# Nanobody variants against a PRC-barrel domain protein

Target, the PRC-barrel domain-containing protein from Nitrolancea hollandica Lb: MTPPELLMMARIRAGMDVCDSEGVKIGTVEKIYTAADYGVPPPRFAPVVVEPYLRVDSDGKQLFIPFGAISDVTDDCVVLTVIRDRIGEQWWDQKPSFLKG

Starting nanobody, numbered sequentially along the chain: EVQLVESGGGLVQTGDSLRLSCAASGSISAGYHVAWFRQAPGKQRELVARVDSYGLPDYADFAKVRFTISRDTAKQTVYLQMSSLRPEDTAVYYCAVNIDGRNYWGQGTQVTVSS

Predicted starting complex, target first:
Amino acid sequence: MTPPELLMMARIRAGMDVCDSEGVKIGTVEKIYTAADYGVPPPRFAPVVVEPYLRVDSDGKQLFIPFGAISDVTDDCVVLTVIRDRIGEQWWDQKPSFLKG
Amino acid sequence: EVQLVESGGGLVQTGDSLRLSCAASGSISAGYHVAWFRQAPGKQRELVARVDSYGLPDYADFAKVRFTISRDTAKQTVYLQMSSLRPEDTAVYYCAVNIDGRNYWGQGTQVTVSS
């Protein structure tokens, strides 16, 4: 990640709203997964660059959203790259096996 | 505009290995997520393996030990190496790519594992 991306991501907090690319709220940040929250892949696949993830509560369902799907972080919202109608097509409803907790 | 073509399926015996390939035609330089799904007769389609834009693989529990997903970005090709195949692995295997939030699916390739 570049330094501007690191600064943007450092602003994300549990409890923040998550919005689609048009600014419509779709959920709330429950947890931020960092490198400390990852299991180690088998050695023959190492080294692995780890991408941070959000766990987001969306109407009682959990979504696991990679930081690469974040276009902006404002004072009020974590903004996604996709509109709400495409959220179901992102496979975010399946927790990646490498995440702990 | 992206077209996906799976290949490498067929009839094999229990314990055999098989490598599936998924070649993309057209531009997918921004396509970050690739996956293999499978669907056995009378069952719902299920995730087998996926690779995100950072190259980190994620596997279903049944695939973690026996299957390996990989990609060759220069060839725009995704592979699923399957080993120690079992009759319960019999299914149509589908390649999928998520590009800019949209899913593109291949036609599927049949894998049949005889006892």

The binding results below are computational estimates drawn from predicted interfaces; none has been tested in the laboratory.

## 1. A96->Y + R102->F

The first variant put two aromatic side chains into the binder's CDR3, A96->Y + R102->F. The modelled interaction got weaker, so the starting design stayed the reference. In that reference, A96 packed against the target's W91, while R102 lay along the target's R86, with two positive charges close together. The variant had no dependable predicted placement, so neither new ring could be assigned a contact. Removing the charge clash at R102 was evidently not enough to help. Tyrosine is far bulkier than alanine, and crowding against W91 may have contributed, but the two substitutions were not separated.

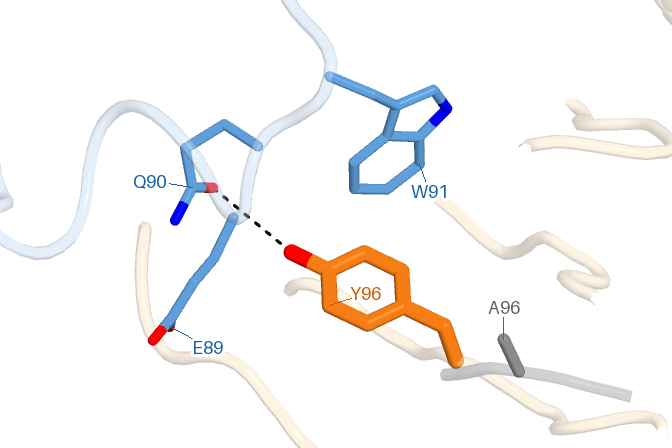
Close-up of A96->Y with target residues E89, Q90 and W91; the old side chain is gray, the new one orange and the target blue. These views use one predicted model apiece and draw its polar contacts as dashes; some don't hold up in repeat predictions, and the text doesn't count them.

## 2. L56->V

This variant trimmed one hydrophobic side chain in the binder's CDR2, L56->V. The modelled interaction was about as strong as before, and the reference was kept. L56 had rested on the target's Y38 and F98. V56 kept F98, gave up Y38 and picked up P47. Elsewhere, binder T68 gained a hydrogen bond to the target's R44, and binder D52 lost one to the target's Y53. Both side chains are greasy and similar in size, which probably explains why this patch accepted either.

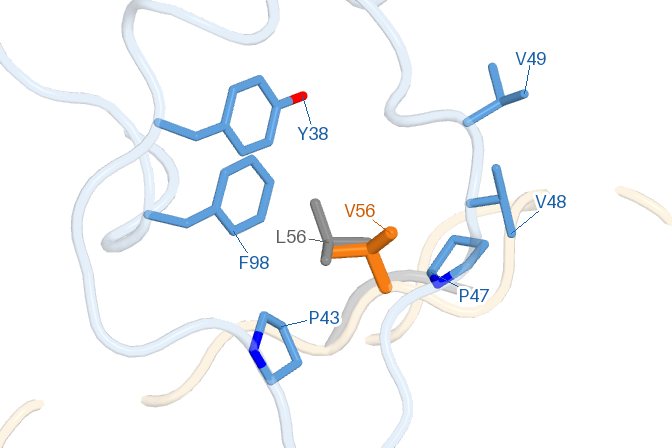
Close-up of L56->V with target residues Y38, P43, P47, V48, V49 and F98.

## 3. N103->S

Here a single polar residue near the end of the binder's CDR3 was shortened, N103->S. The modelled interaction became stronger, and the variant became the new reference. N103 had used its side chain to hydrogen-bond the backbone of the target's E89, while also packing on E89 and W91. S103 kept that side-chain bond and the packing on E89. It added a hydrogen bond from its own backbone to E89 and another to W91, although it no longer packed on W91. The D52 bond to the target's Y53 was lost, as in the previous variant. The likely reason for the gain is that serine is small yet still polar, so it could stay close to E89 without giving up its hydrogen bonding.

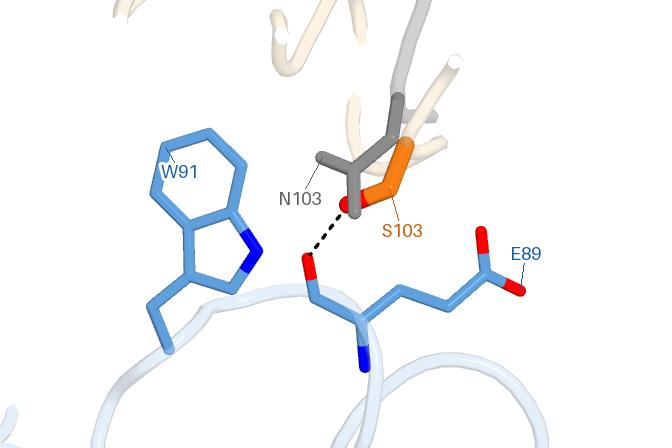
Close-up of N103->S with target residues E89 and W91.

## 4. R50->E + D52->T + Y54->F

Three CDR2 residues of the binder changed together in this variant, R50->E + D52->T + Y54->F. The modelled interaction got far weaker, and the reference carrying S103 stayed in place. There, R50 hydrogen-bonded the backbone of the target's W91 and Q94, D52 sat near the like-charged E51, and Y54 packed on E51. None of the three replacements had a reliable predicted position. Removing the negative charge at D52 should have eased the repulsion from E51, so the loss probably lay elsewhere. Reversing the charge at R50 is a plausible cause, though this variant could not isolate it.

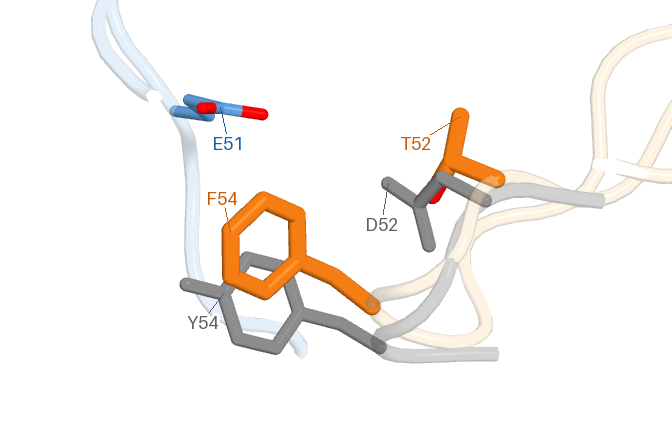
Close-up of Y54->F and D52->T with target residue E51.

## 5. V34->L + A35->N + A96->P

This variant reworked the binder's side of the contact with W91, with V34->L + A35->N in CDR1 and A96->P in CDR3. The modelled interaction got weaker, and the reference did not change. In the reference, A35 and A96 both packed on the target's W91, with V34 only grazing it. N35 and P96 still packed there, while L34 made no lasting contact. The clearer change was at S103, whose side chain lost its hydrogen bond to the E89 backbone and whose bond to W91 also went. In exchange, S103 bonded to E89 in a different way and packed on W91, and L56 regained Y38. Keeping the W91 packing was therefore not sufficient, and the disturbed bonding at S103 may account for part of the loss.

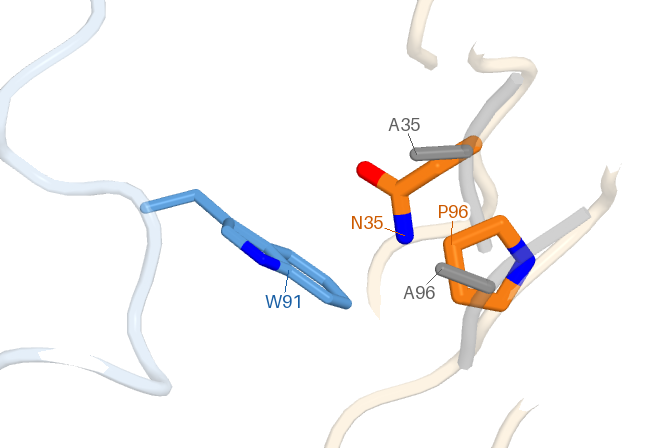
Close-up of A35->N and A96->P with target residue W91.

## 6. Y54->R + D58->R + G101->S

Two arginines went into the binder's CDR2 and a serine into its CDR3, Y54->R + D58->R + G101->S. The modelled interaction got far weaker, and the reference was retained. D58 had been an anchor there: it packed on the target's P96 and hydrogen-bonded S97, both at its backbone and at the residue itself. Y54 packed on E51, and G101 made a backbone hydrogen bond to Q90. No trustworthy placement emerged for any of the new residues. An arginine at position 54 would bring a positive charge toward the negative E51, so charge at that site does not explain the result. Replacing the acidic D58 with a long basic side chain is a likelier contributor, but the three substitutions were only tried together.

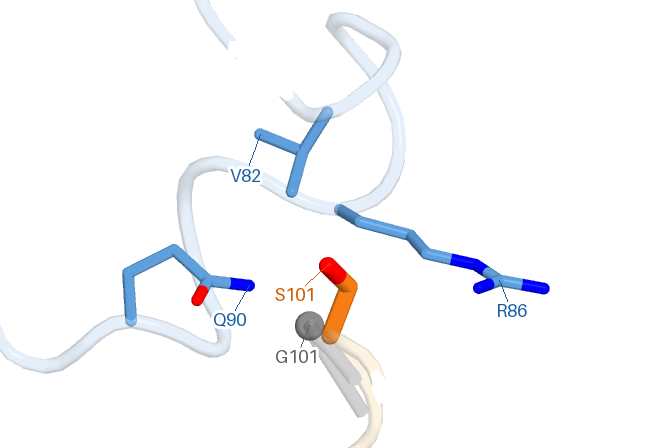
Close-up of G101->S, with the variant laid onto the earlier design's pose, and target residues V82, R86 and Q90.

## 7. G55->A + V97->A + S103->R

This variant combined two small changes with one large one: G55->A in CDR2, V97->A + S103->R in CDR3. The modelled interaction got far weaker, and the reference held. G55 had no lasting contact with the target and V97 only brushed W91, whereas S103 bonded to E89 and W91. The predicted complex was too uncertain to assign contacts to the new residues. The size of arginine at the tight S103 site is the most likely problem, and its opposite charge to E89 did not rescue the variant.

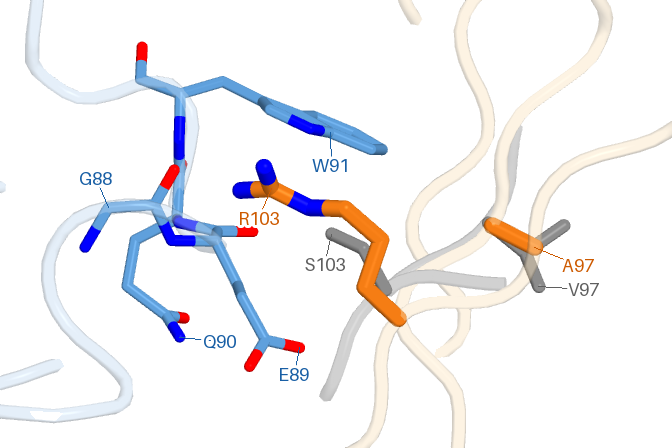
Close-up of S103->R and V97->A, with the variant laid onto the earlier design's pose, and target residues G88, E89, Q90 and W91.

## 8. R102->T + S103->M

Two neighbouring CDR3 residues of the binder were replaced, R102->T + S103->M. The modelled interaction got far weaker, leaving the reference as it was. R102 had packed on the target's R86 despite the matching charges, and S103 had held E89 and W91 through hydrogen bonds. Neither replacement settled into a believable contact. A methionine side chain cannot supply the hydrogen bond that serine's made to the E89 backbone, which may explain much of the loss. The share due to R102->T remained unknown.

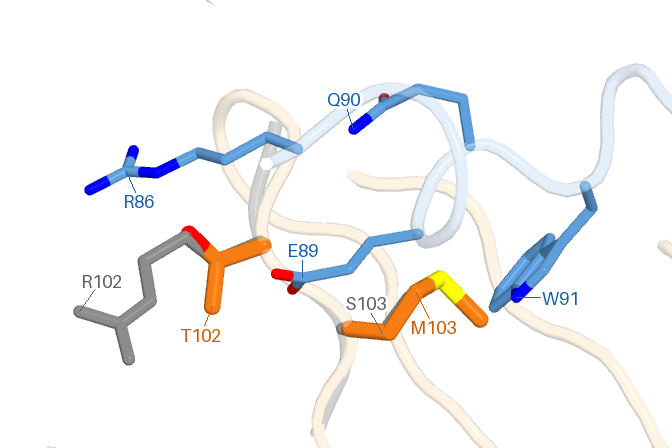
Close-up of S103->M and R102->T, with the variant laid onto the earlier design's pose, and target residues R86, E89, Q90 and W91.

## 9. G101->F

A lone substitution gave the binder's CDR3 a large aromatic side chain where it had none, G101->F. The modelled interaction got stronger, and this variant became the reference. G101 had contributed only a backbone hydrogen bond to the target's Q90. F101 kept that bond and packed its ring on A69, T81, V82 and Q90. The gain probably came from this new contact with a partly hydrophobic surface that glycine had left uncovered.

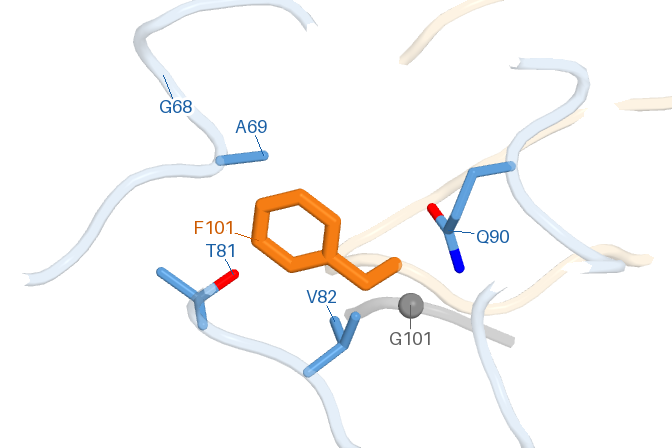
Close-up of G101->F with target residues G68, A69, T81, V82 and Q90.

## 10. A35->F + S103->D

This variant enlarged a CDR1 residue and placed an acid in CDR3, A35->F + S103->D. The modelled interaction got far weaker, and the reference with F101 was kept. In it, A35 packed on the target's W91, and S103 bonded to E89 through both its backbone and its side chain. The model offered no secure position for either new residue. Aspartate would put a negative charge beside the negative E89, a probable source of repulsion, though the bulk of F35 may have mattered as well.

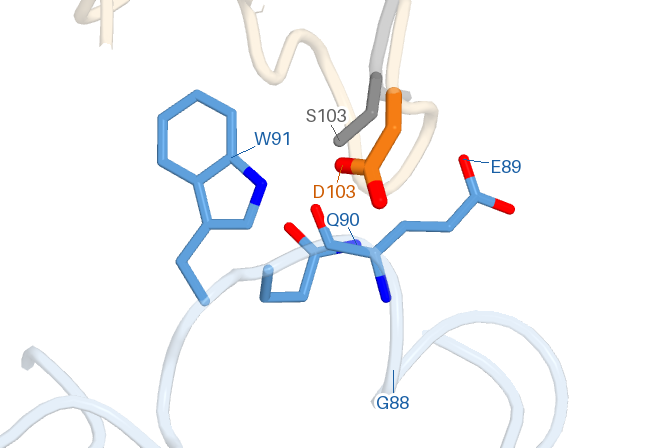
Close-up of S103->D, with the variant laid onto the earlier design's pose, and target residues G88, E89, Q90 and W91.

## 11. Y59->V

One CDR2 residue at the margin of the interface was changed, Y59->V. The modelled interaction showed no real change, and the reference stayed. Y59 had only skimmed the target's S97. V59 made a hydrogen bond to S97 through its backbone. Since the tyrosine side chain had done little at the interface, its removal probably cost little.

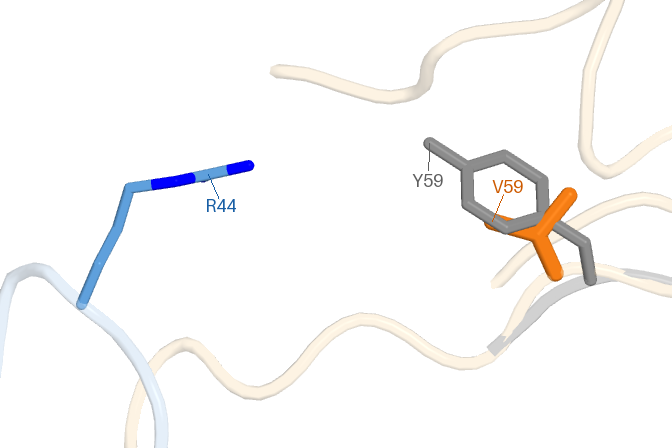
Close-up of Y59->V with target residue R44.

## 12. I28->L + H33->R + V34->A

Three CDR1 residues of the binder changed at once, I28->L + H33->R + V34->A. The modelled interaction got stronger, and all three substitutions passed into the new reference. Position 28 had no lasting contact with the target before or after, and position 34 lightly touched W91 in both forms. The visible difference was at position 33, where H33 had only grazed W91. R33 hydrogen-bonded Q90, both at its backbone and at the residue itself. Arginine's longer, polar side chain is the likeliest source of the gain, but the variant did not test it alone.

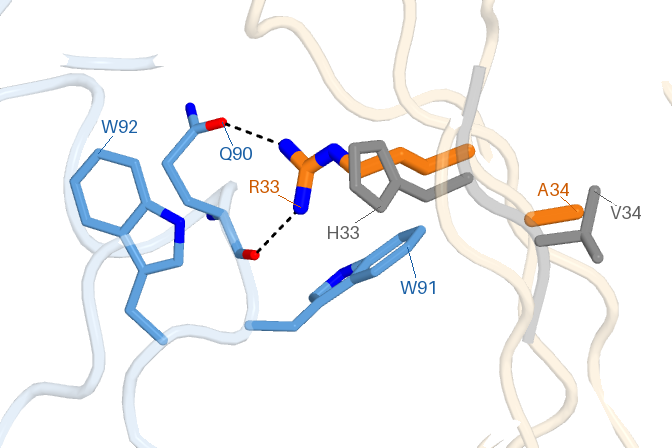
Close-up of H33->R and V34->A with target residues Q90, W91 and W92.

## 13. F101->Y

This variant added a hydroxyl group to the CDR3 ring introduced earlier, F101->Y. The modelled interaction stayed about level, so F101 remained in the reference. Y101 kept the packing on the target's A69, T81, V82 and Q90, along with the backbone bond to Q90. It also formed a hydrogen bond to T81, and binder P57 came to pack on the target's F45. The extra bond brought no clear predicted benefit, which suggests that the aromatic ring did most of the work.

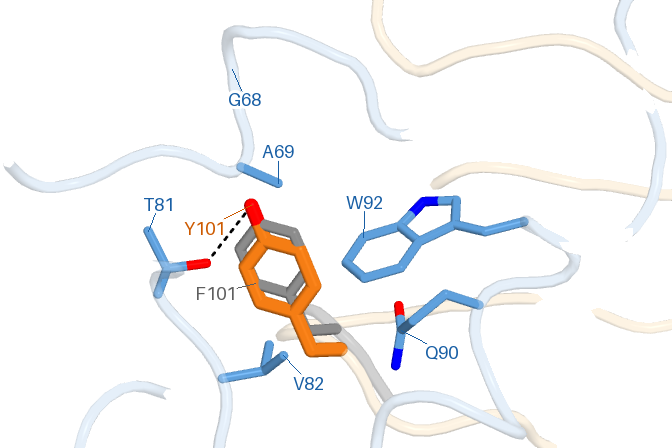
Close-up of F101->Y with target residues G68, A69, T81, V82, Q90 and W92.

## 14. A35->P

A single CDR1 residue of the binder was replaced, A35->P. The modelled interaction got weaker, and the reference was unchanged. P35 packed on the target's W91 just as A35 had. There were even additions: S103 and W105 packed on W91, and D58 packed on S97. However, the S103 side chain lost its hydrogen bond to the E89 backbone. That loss is a possible reason for the weaker result, since the direct contact at position 35 does not explain it.

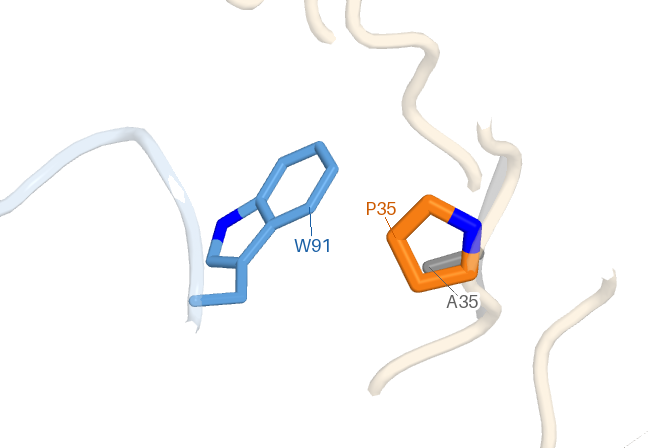
Close-up of A35->P with target residue W91.

## 15. S53->K + I99->V

This variant paired a new charge in the binder's CDR2 with a small trim in CDR3, S53->K + I99->V. The modelled interaction got stronger, and both substitutions entered the new reference. S53 had made no lasting contact, while K53 lightly touched the target's E51 and G68. Position 99 stayed clear of the target in both forms. S103 also regained a hydrogen bond to W91. A positive charge near E51 is chemically favorable and may have helped, but the contact was slight and the two substitutions were not tested apart.

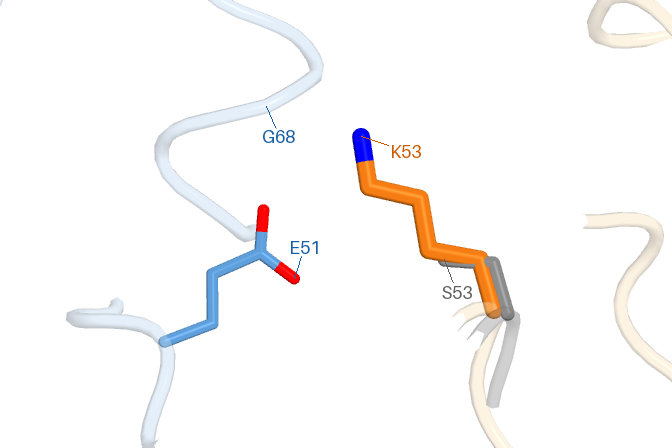
Close-up of S53->K with target residues E51 and G68.

## 16. R50->E + S103->K

One charge was reversed in the binder's CDR2 and another introduced in CDR3, R50->E + S103->K. The modelled interaction got far weaker, and the reference stood. R50 had hydrogen-bonded the backbone of the target's W91 and Q94 and packed on Q94, while S103 had bonded to E89 and W91. Neither new residue had a dependable predicted contact. Both altered sites had carried several hydrogen bonds, so losing either set could plausibly be costly; the variant does not show which mattered more.

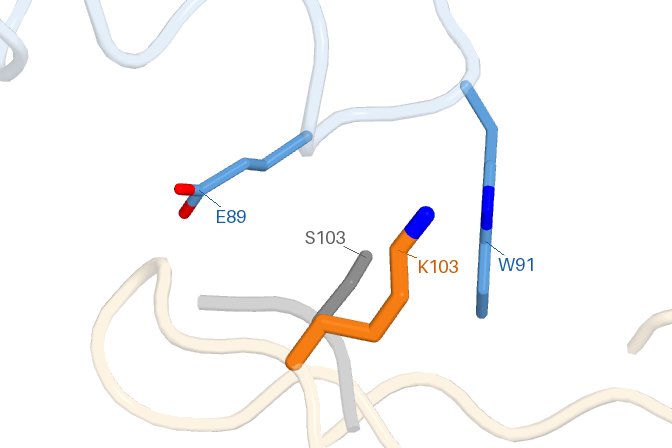
Close-up of S103->K with target residues E89 and W91.

## The final design

The last reference was the best design overall, with a modelled interaction far stronger than that of the starting nanobody. It carried I28->L, H33->R, V34->A, S53->K, I99->V, G101->F and N103->S.

Final nanobody: EVQLVESGGGLVQTGDSLRLSCAASGSLSAGYRAAWFRQAPGKQRELVARVDKYGLPDYADFAKVRFTISRDTAKQTVYLQMSSLRPEDTAVYYCAVNVDFRSYWGQGTQVTVSS

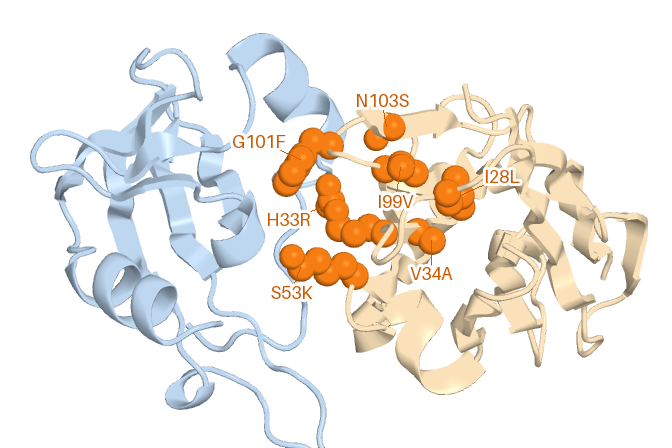
The whole final complex, with the target pale blue, the binder pale orange and the side chains that differ from the start shown as orange spheres.

## What this target wants from a binder

The predictions favor a binder that surrounds the target's W91 and hydrogen-bonds the stretch from E89 to Q94. At position 103 they favor a small polar residue: serine outperformed asparagine in a direct comparison. Arginine, methionine, aspartate and lysine there all appeared in much weaker variants, though always alongside other substitutions.

Position 101 favors an aromatic ring against A69, T81 and V82. Phenylalanine and tyrosine were predicted to be about equal, and phenylalanine was better than glycine. Position 33 appears to suit arginine, which can reach Q90, although that evidence comes from a grouped change.

Next to W91, small residues at 35 and 96 are the safer choice. Proline at 35 weakened the prediction on its own, while larger or polar replacements at these sites were tried only in combinations that lost strength.

In CDR2, the predictions support keeping R50 for the W91 and Q94 backbone and D58 for S97. Glutamate at 50 and arginine at 58 each appeared only in grouped variants that fared much worse. Position 56 needs a modest hydrophobic side chain, either leucine or valine, and position 59 tolerates tyrosine or valine. A lysine at 53, near the acidic E51, is a reasonable but unproven addition.

The main things to avoid are bulk or an acidic charge beside E89, and changes near W91 that disturb the hydrogen bonds of S103. Packing on W91 alone did not preserve the predicted strength.